# Reading a minibinder interface through its substitutions

The starting design is a 66-residue minibinder that sets two helices against an ANTAR domain-containing protein from a Clostridiales bacterium.

Target sequence: MRGGATVIRTVLAVDNEKLADQISDTLEKNSIAVRYRCRTGAGAIRSIKKMGGGVVICGHKFPDMTADQLAFLLGETASLLVVAKPNLIELCSDEAIFRLPVPVKTGELVGAVNMLIQMDRMRYAKTLQHRSPEDLLLIQRAKQLLMEKHGLSEEAAYKTLQRRSMETCAKLTETAKLVIAAFE

Starting design: SMTLQEQIIAMLKVAMANAKSKRHEIQIKRHFFKLYVHSDLLLFGKITEEYFEEQLEKVLDWLRNN

Helix 2 makes most of the contacts. Its F33 sits among the target's L81, F98, A112, M115 and L116, while its Y36, V37, D40 and L41 follow the target helix around G111. Binder K22 and R23 form salt bridges with target E76 and E95, respectively. Helix 1 covers a row of target methionines, M115, M119 and M122.

All structures and effects on binding here are computed, not measured. Each step is compared with the reference, the best design so far.

## 1. N18Y/F32V

Binder N18, in helix 1, has no lasting target contact, and F32, in helix 2, only grazes target M115. The modelled interface is essentially unchanged, so the starting design remains the reference. Y18 finds no stable partner, V32 rests against target M115, and binder R30 gains a hydrogen bond to the backbone of target E95. These additions bring no evident benefit.

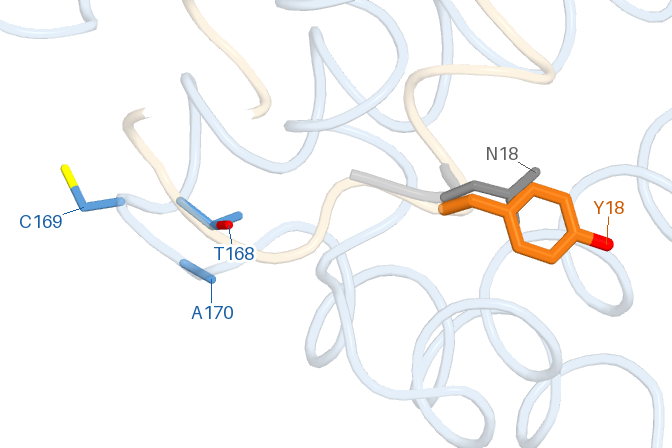
N18Y is shown with target T168, C169 and A170, with the old side chain gray, the new one orange and target residues blue. In every panel, a dashed line is a polar contact in that particular model; the discussion ignores those that don't recur across predictions.

## 2. F32Q/Y36L

Binder F32 lies at the edge of target M115, while Y36 covers target G111, N114 and M115. The modelled interface deteriorates sharply, and the variant cannot be placed reliably. Losing two aromatic rings may strip too much packing surface from helix 2, but their effects cannot be separated here.

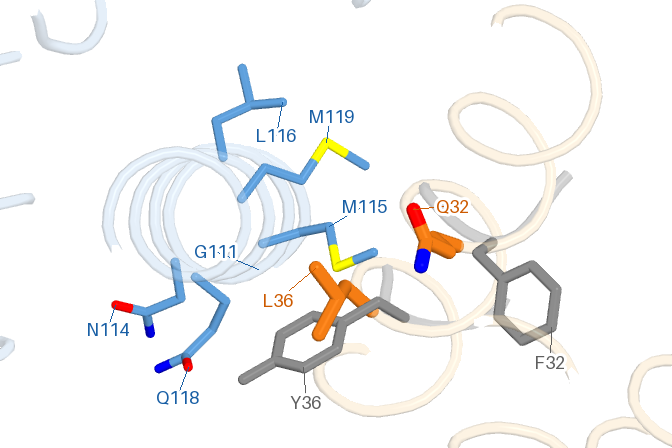
F32Q/Y36L is laid onto the reference pose beside target G111, N114 and M115.

## 3. K29Y

In helix 2, K29 lies against target F98 and M119. With tyrosine there, the modelled interface deteriorates severely, leaving no trustworthy pose. Lysine offers a slender, flexible hydrocarbon stem, and a rigid ring may not fit the same space.

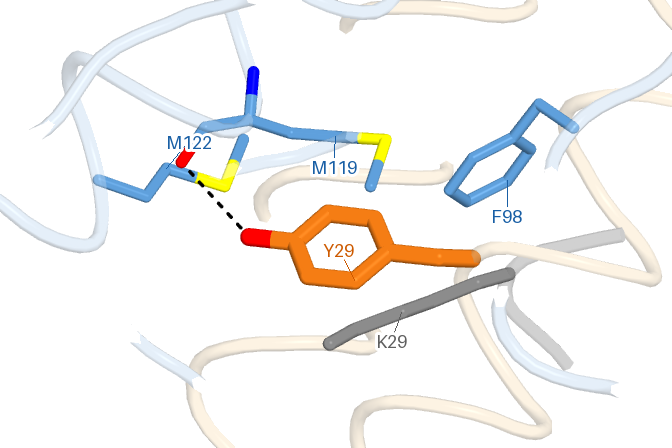
K29Y appears with target F98, M119 and M122.

## 4. Y36D

This step changes only binder Y36, the ring over target G111, N114 and M115. The modelled interface deteriorates greatly, and the binder's placement becomes uncertain. Glycine leaves room on a helix for a broad ring to lie close. Aspartate probably cannot cover that patch, and its charge is costly to bury.

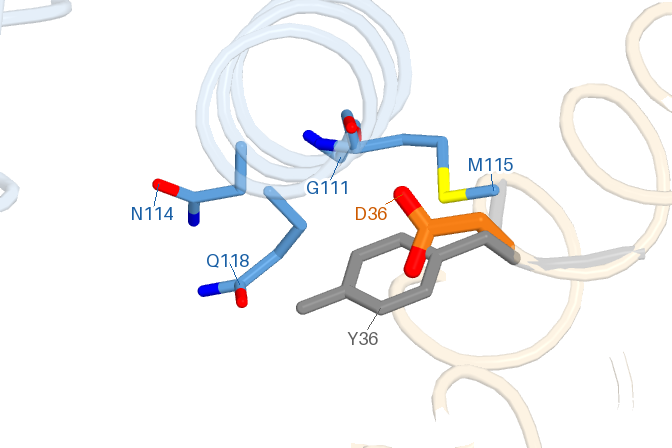
Y36D is overlaid on the reference pose near target G111, N114 and M115.

## 5. F33L/K46F

Binder F33 fills the hydrophobic pocket around target L81, F98 and L116, whereas the loop residue K46 has no persistent partner. A large deterioration of the modelled interface follows, with no dependable pose. An underfilled pocket is plausible, although this pair alone cannot establish the cause.

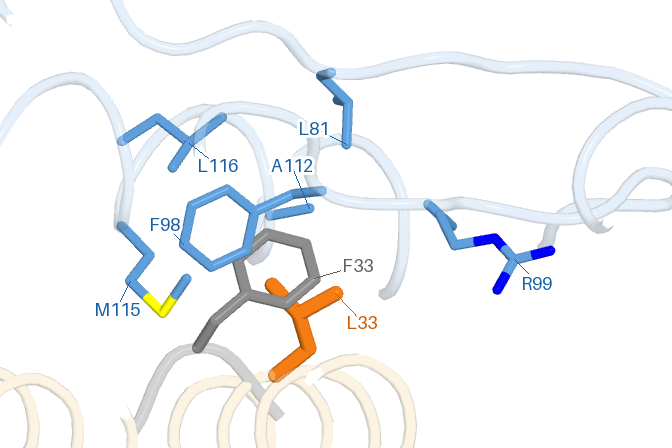
F33L is shown among target L81, F98, A112, M115 and L116.

## 6. I26V/F44M

On helix 2, I26 meets target E95 and A96, and F44 brushes target N30. Conservative as both substitutions are, the modelled interface deteriorates markedly. No reliable arrangement emerges, so contacts cannot explain the loss or assign it to either position.

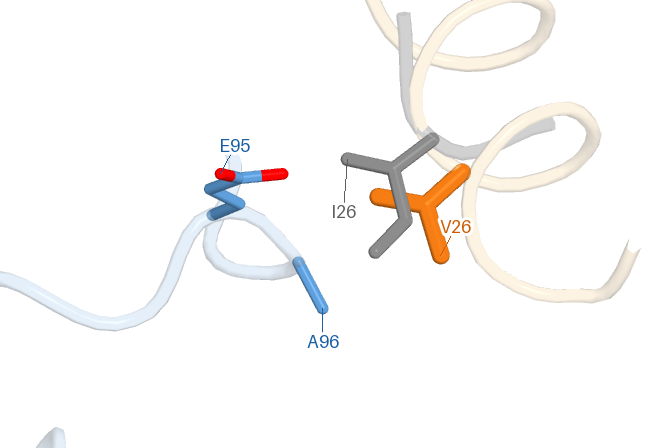
I26V is drawn beside target E95 and A96.

## 7. F33L

Binder F33, which touches target L81, F98, A112, M115 and L116, now changes alone. The modelled interface deteriorates steeply.

Of those partners, leucine keeps only A112, and the binder shifts. Its I9 picks up target M119 and M122 and its L12 reaches target F98, but its K13 leaves target M122 and its K22 and R23 lose their salt bridges. A large aromatic ring at position 33 therefore seems to hold the whole binder in register. This substitution could be enough to account for step 5.

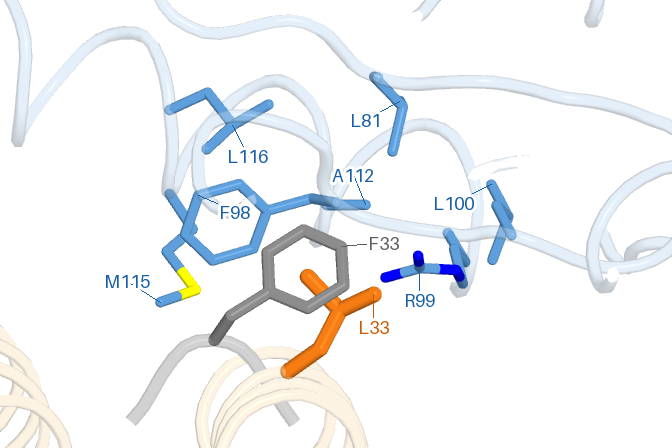
F33L alone is shown with target L81, F98, A112, M115 and L116.

## 8. K46D

K46, in the binder loop after helix 2, makes no consistent contact with the target. When its charge is reversed, the modelled interface improves greatly, and this variant becomes the reference.

D46 settles against target K105. Binder L41 now reaches K105 too, and binder F44 meets target T106. A likely explanation is that the two lysines repel each other, so removing the binder's lets this end of the interface close.

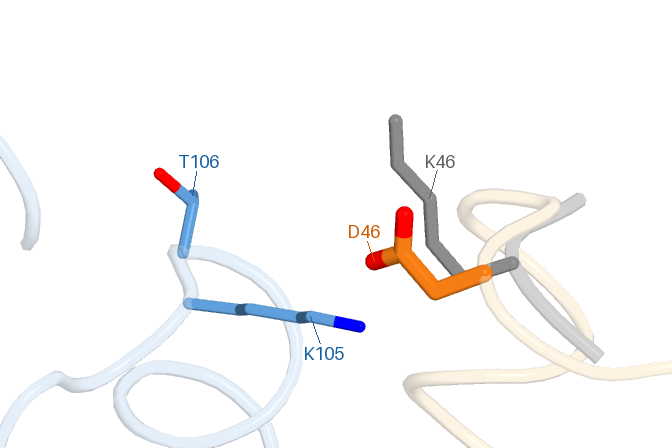
K46D appears next to target K105 and T106.

## 9. K22N/K29I

Binder K22 forms the salt bridge with target E76. Binder K29 lies along target F98 and M119, close to the like charge of target R123. The modelled interface deteriorates heavily, and the pose is unresolved. Any relief of repulsion is apparently outweighed, perhaps by the missing salt bridge, perhaps by a poor fit of branched isoleucine.

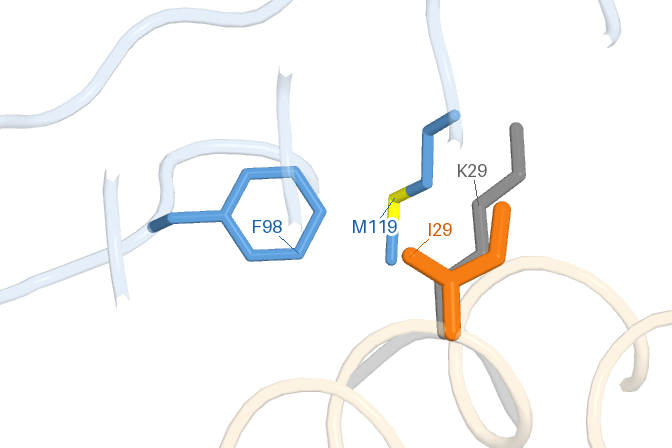
K29I is laid onto the reference pose beside target F98 and M119.

## 10. I26A

In the reference, binder I26 spans target E95 and A96. Alanine makes the modelled interface deteriorate, though less than the pair in step 6 does. A26 retains only E95. Binder R23 gains packing against that glutamate, but binder K22 and L41 lose theirs against target E76 and G107. A larger aliphatic side chain probably helps seat helix 2.

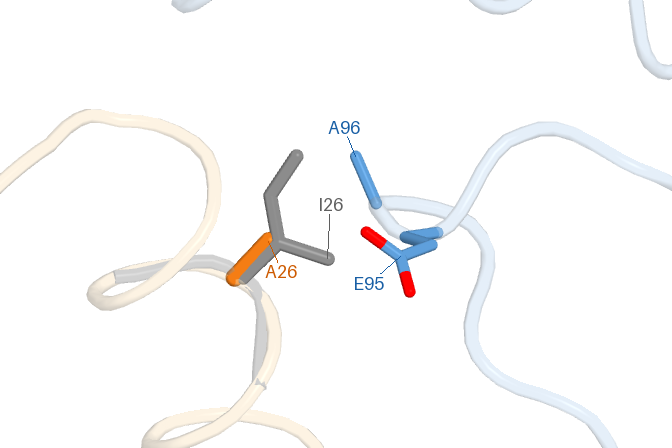
I26A is shown near target E95 and A96, with the old binder laid onto the new pose.

## 11. L12F/D40S

L12, in helix 1, touches target M119. D40, in helix 2, rests on target G111 and hydrogen-bonds to its backbone. The modelled interface improves, and both substitutions join K46D in the reference.

F12 spreads across target M115, M119 and M122, whose flexible, sulfur-containing side chains suit an aromatic ring. S40 hydrogen-bonds to the backbone of target G107 and G111, and binder F44 gains contact with target V110. The benefit could come from broader methionine packing, from an uncharged residue against the backbone, or from both.

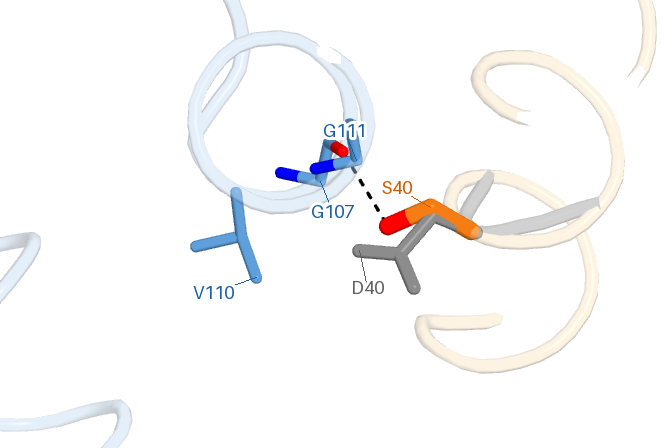
D40S is drawn with target G107, V110 and G111.

## 12. T3S/S40Y

T3, near the binder's N-terminus, has no regular target partner, while S40 bonds to the backbone of target G107 and G111. The modelled interface holds level, and the reference stays.

S3 remains unengaged. Y40 lies across target G107, V110 and G111 and hydrogen-bonds to target N114, but binder L41 and F44 lose contact with G107 and V110, respectively. The ring seems to take over surface from its neighbours, so gains and losses may cancel.

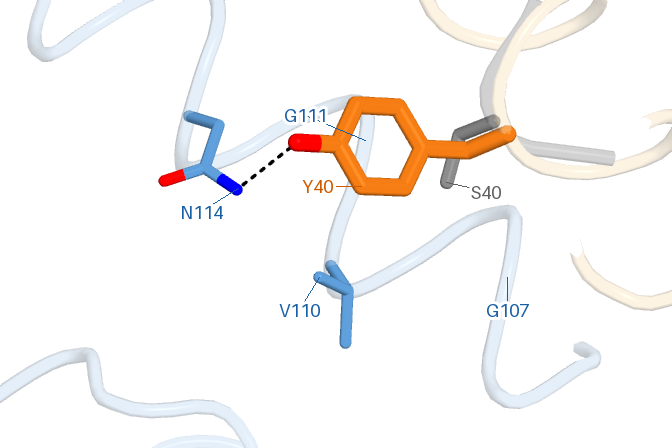
S40Y appears alongside target G107, V110, G111 and N114.

## 13. D46L

The binder's D46 leans on target K105. Leucine leaves the modelled interface about the same, so D46 is retained. L46 still touches K105, although binder L41 no longer does. Since a neutral residue serves about as well, the gain in step 8 probably owes more to removing lysine than to adding a negative charge.

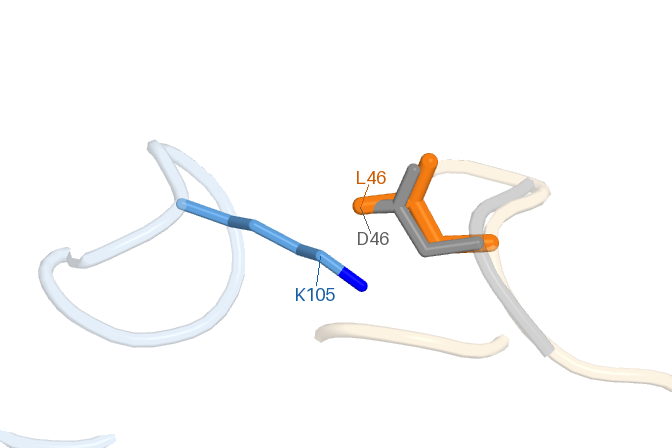
D46L is shown beside target K105.

## 14. I26L/R30L

Binder I26 now contacts only target E95, and binder R30 skims target E95 and F98. There is no appreciable change in the modelled interface, and neither substitution is kept. L26 reaches target E95 and A96, and L30 sits against target F98. Leucine appears to supply enough bulk at position 26, but the contacts do not explain why the extra packing adds nothing.

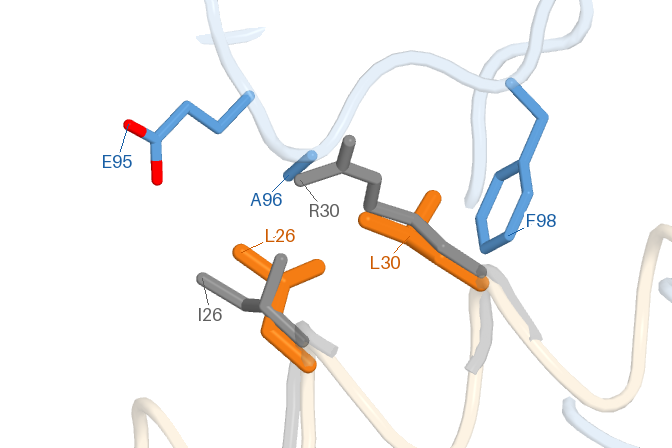
I26L/R30L is drawn with target E95, A96 and F98.

## 15. M16V

In helix 1, M16 touches target M122. The modelled interface neither improves nor deteriorates noticeably, and the reference stands. V16 has no sustained target contact, which suggests that this packing is dispensable, perhaps because binder F12 and K13 already cover M122.

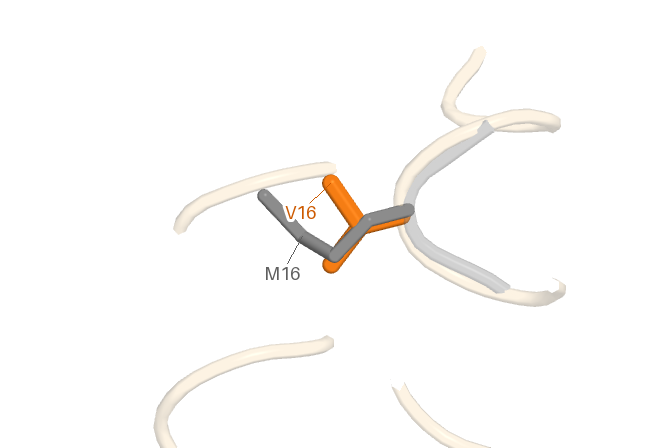
M16V is shown with the old binder laid onto the new pose and no target residue close enough to draw.

## 16. F33Y/F44T

Binder F33 occupies the hydrophobic pocket, and binder F44 covers target T106, G107 and V110. The modelled interface comes out much the same, so the pair is not carried forward.

Y33 keeps target L81, F98 and A112, gives up M115 and L116, and hydrogen-bonds to the backbone of target R99. T44 only just reaches target G107. Binder I26 regains target A96, while binder S40 loses its bond to target G111. Unlike leucine, tyrosine preserves the ring, and its new hydrogen bond may offset lost packing.

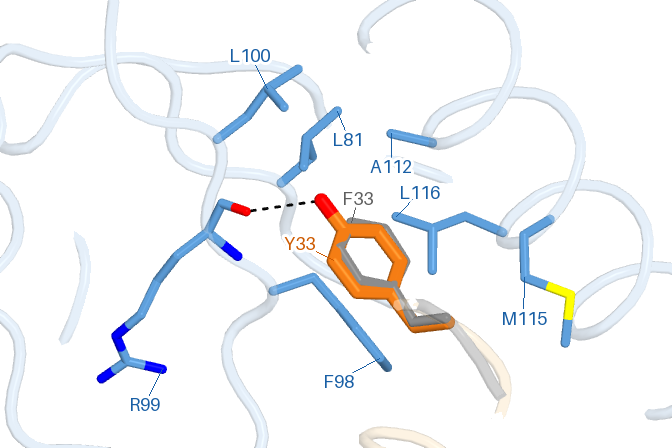
F33Y is shown among target L81, F98, R99, A112, M115 and L116.

## The resulting design and the target's preferences

The best design overall is L12F/D40S/K46D, from step 11, with a modelled interface greatly improved over the start and confidently predicted.

Final design: SMTLQEQIIAMFKVAMANAKSKRHEIQIKRHFFKLYVHSSLLLFGDITEEYFEEQLEKVLDWLRNN

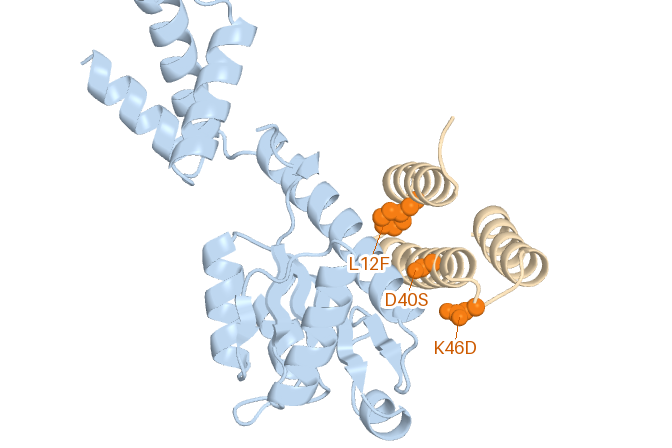
The whole final complex shows the target in pale blue, the binder in pale orange and the side chains that differ from the start as orange spheres.

The predictions favor an interface built on binder positions 33, 36 and 29. They call for an aromatic ring at 33, in the pocket by target L81 and F98, tyrosine at 36 over target G111, and flexible lysine at 29 against target F98 and M119. Leucine at 33, aspartate at 36 and tyrosine at 29 each carry a large predicted cost.

Around this core, the models prefer isoleucine or leucine to alanine at binder position 26, and aspartate or leucine to lysine at 46, beside target K105. They also favor the combination of phenylalanine at 12, on the target methionines, with an uncharged hydrogen-bonding residue at 40. The salt bridges of binder K22 and R23 look worth preserving, though neither is tested alone, while positions 3, 16, 18 and 30 appear to leave room for variation.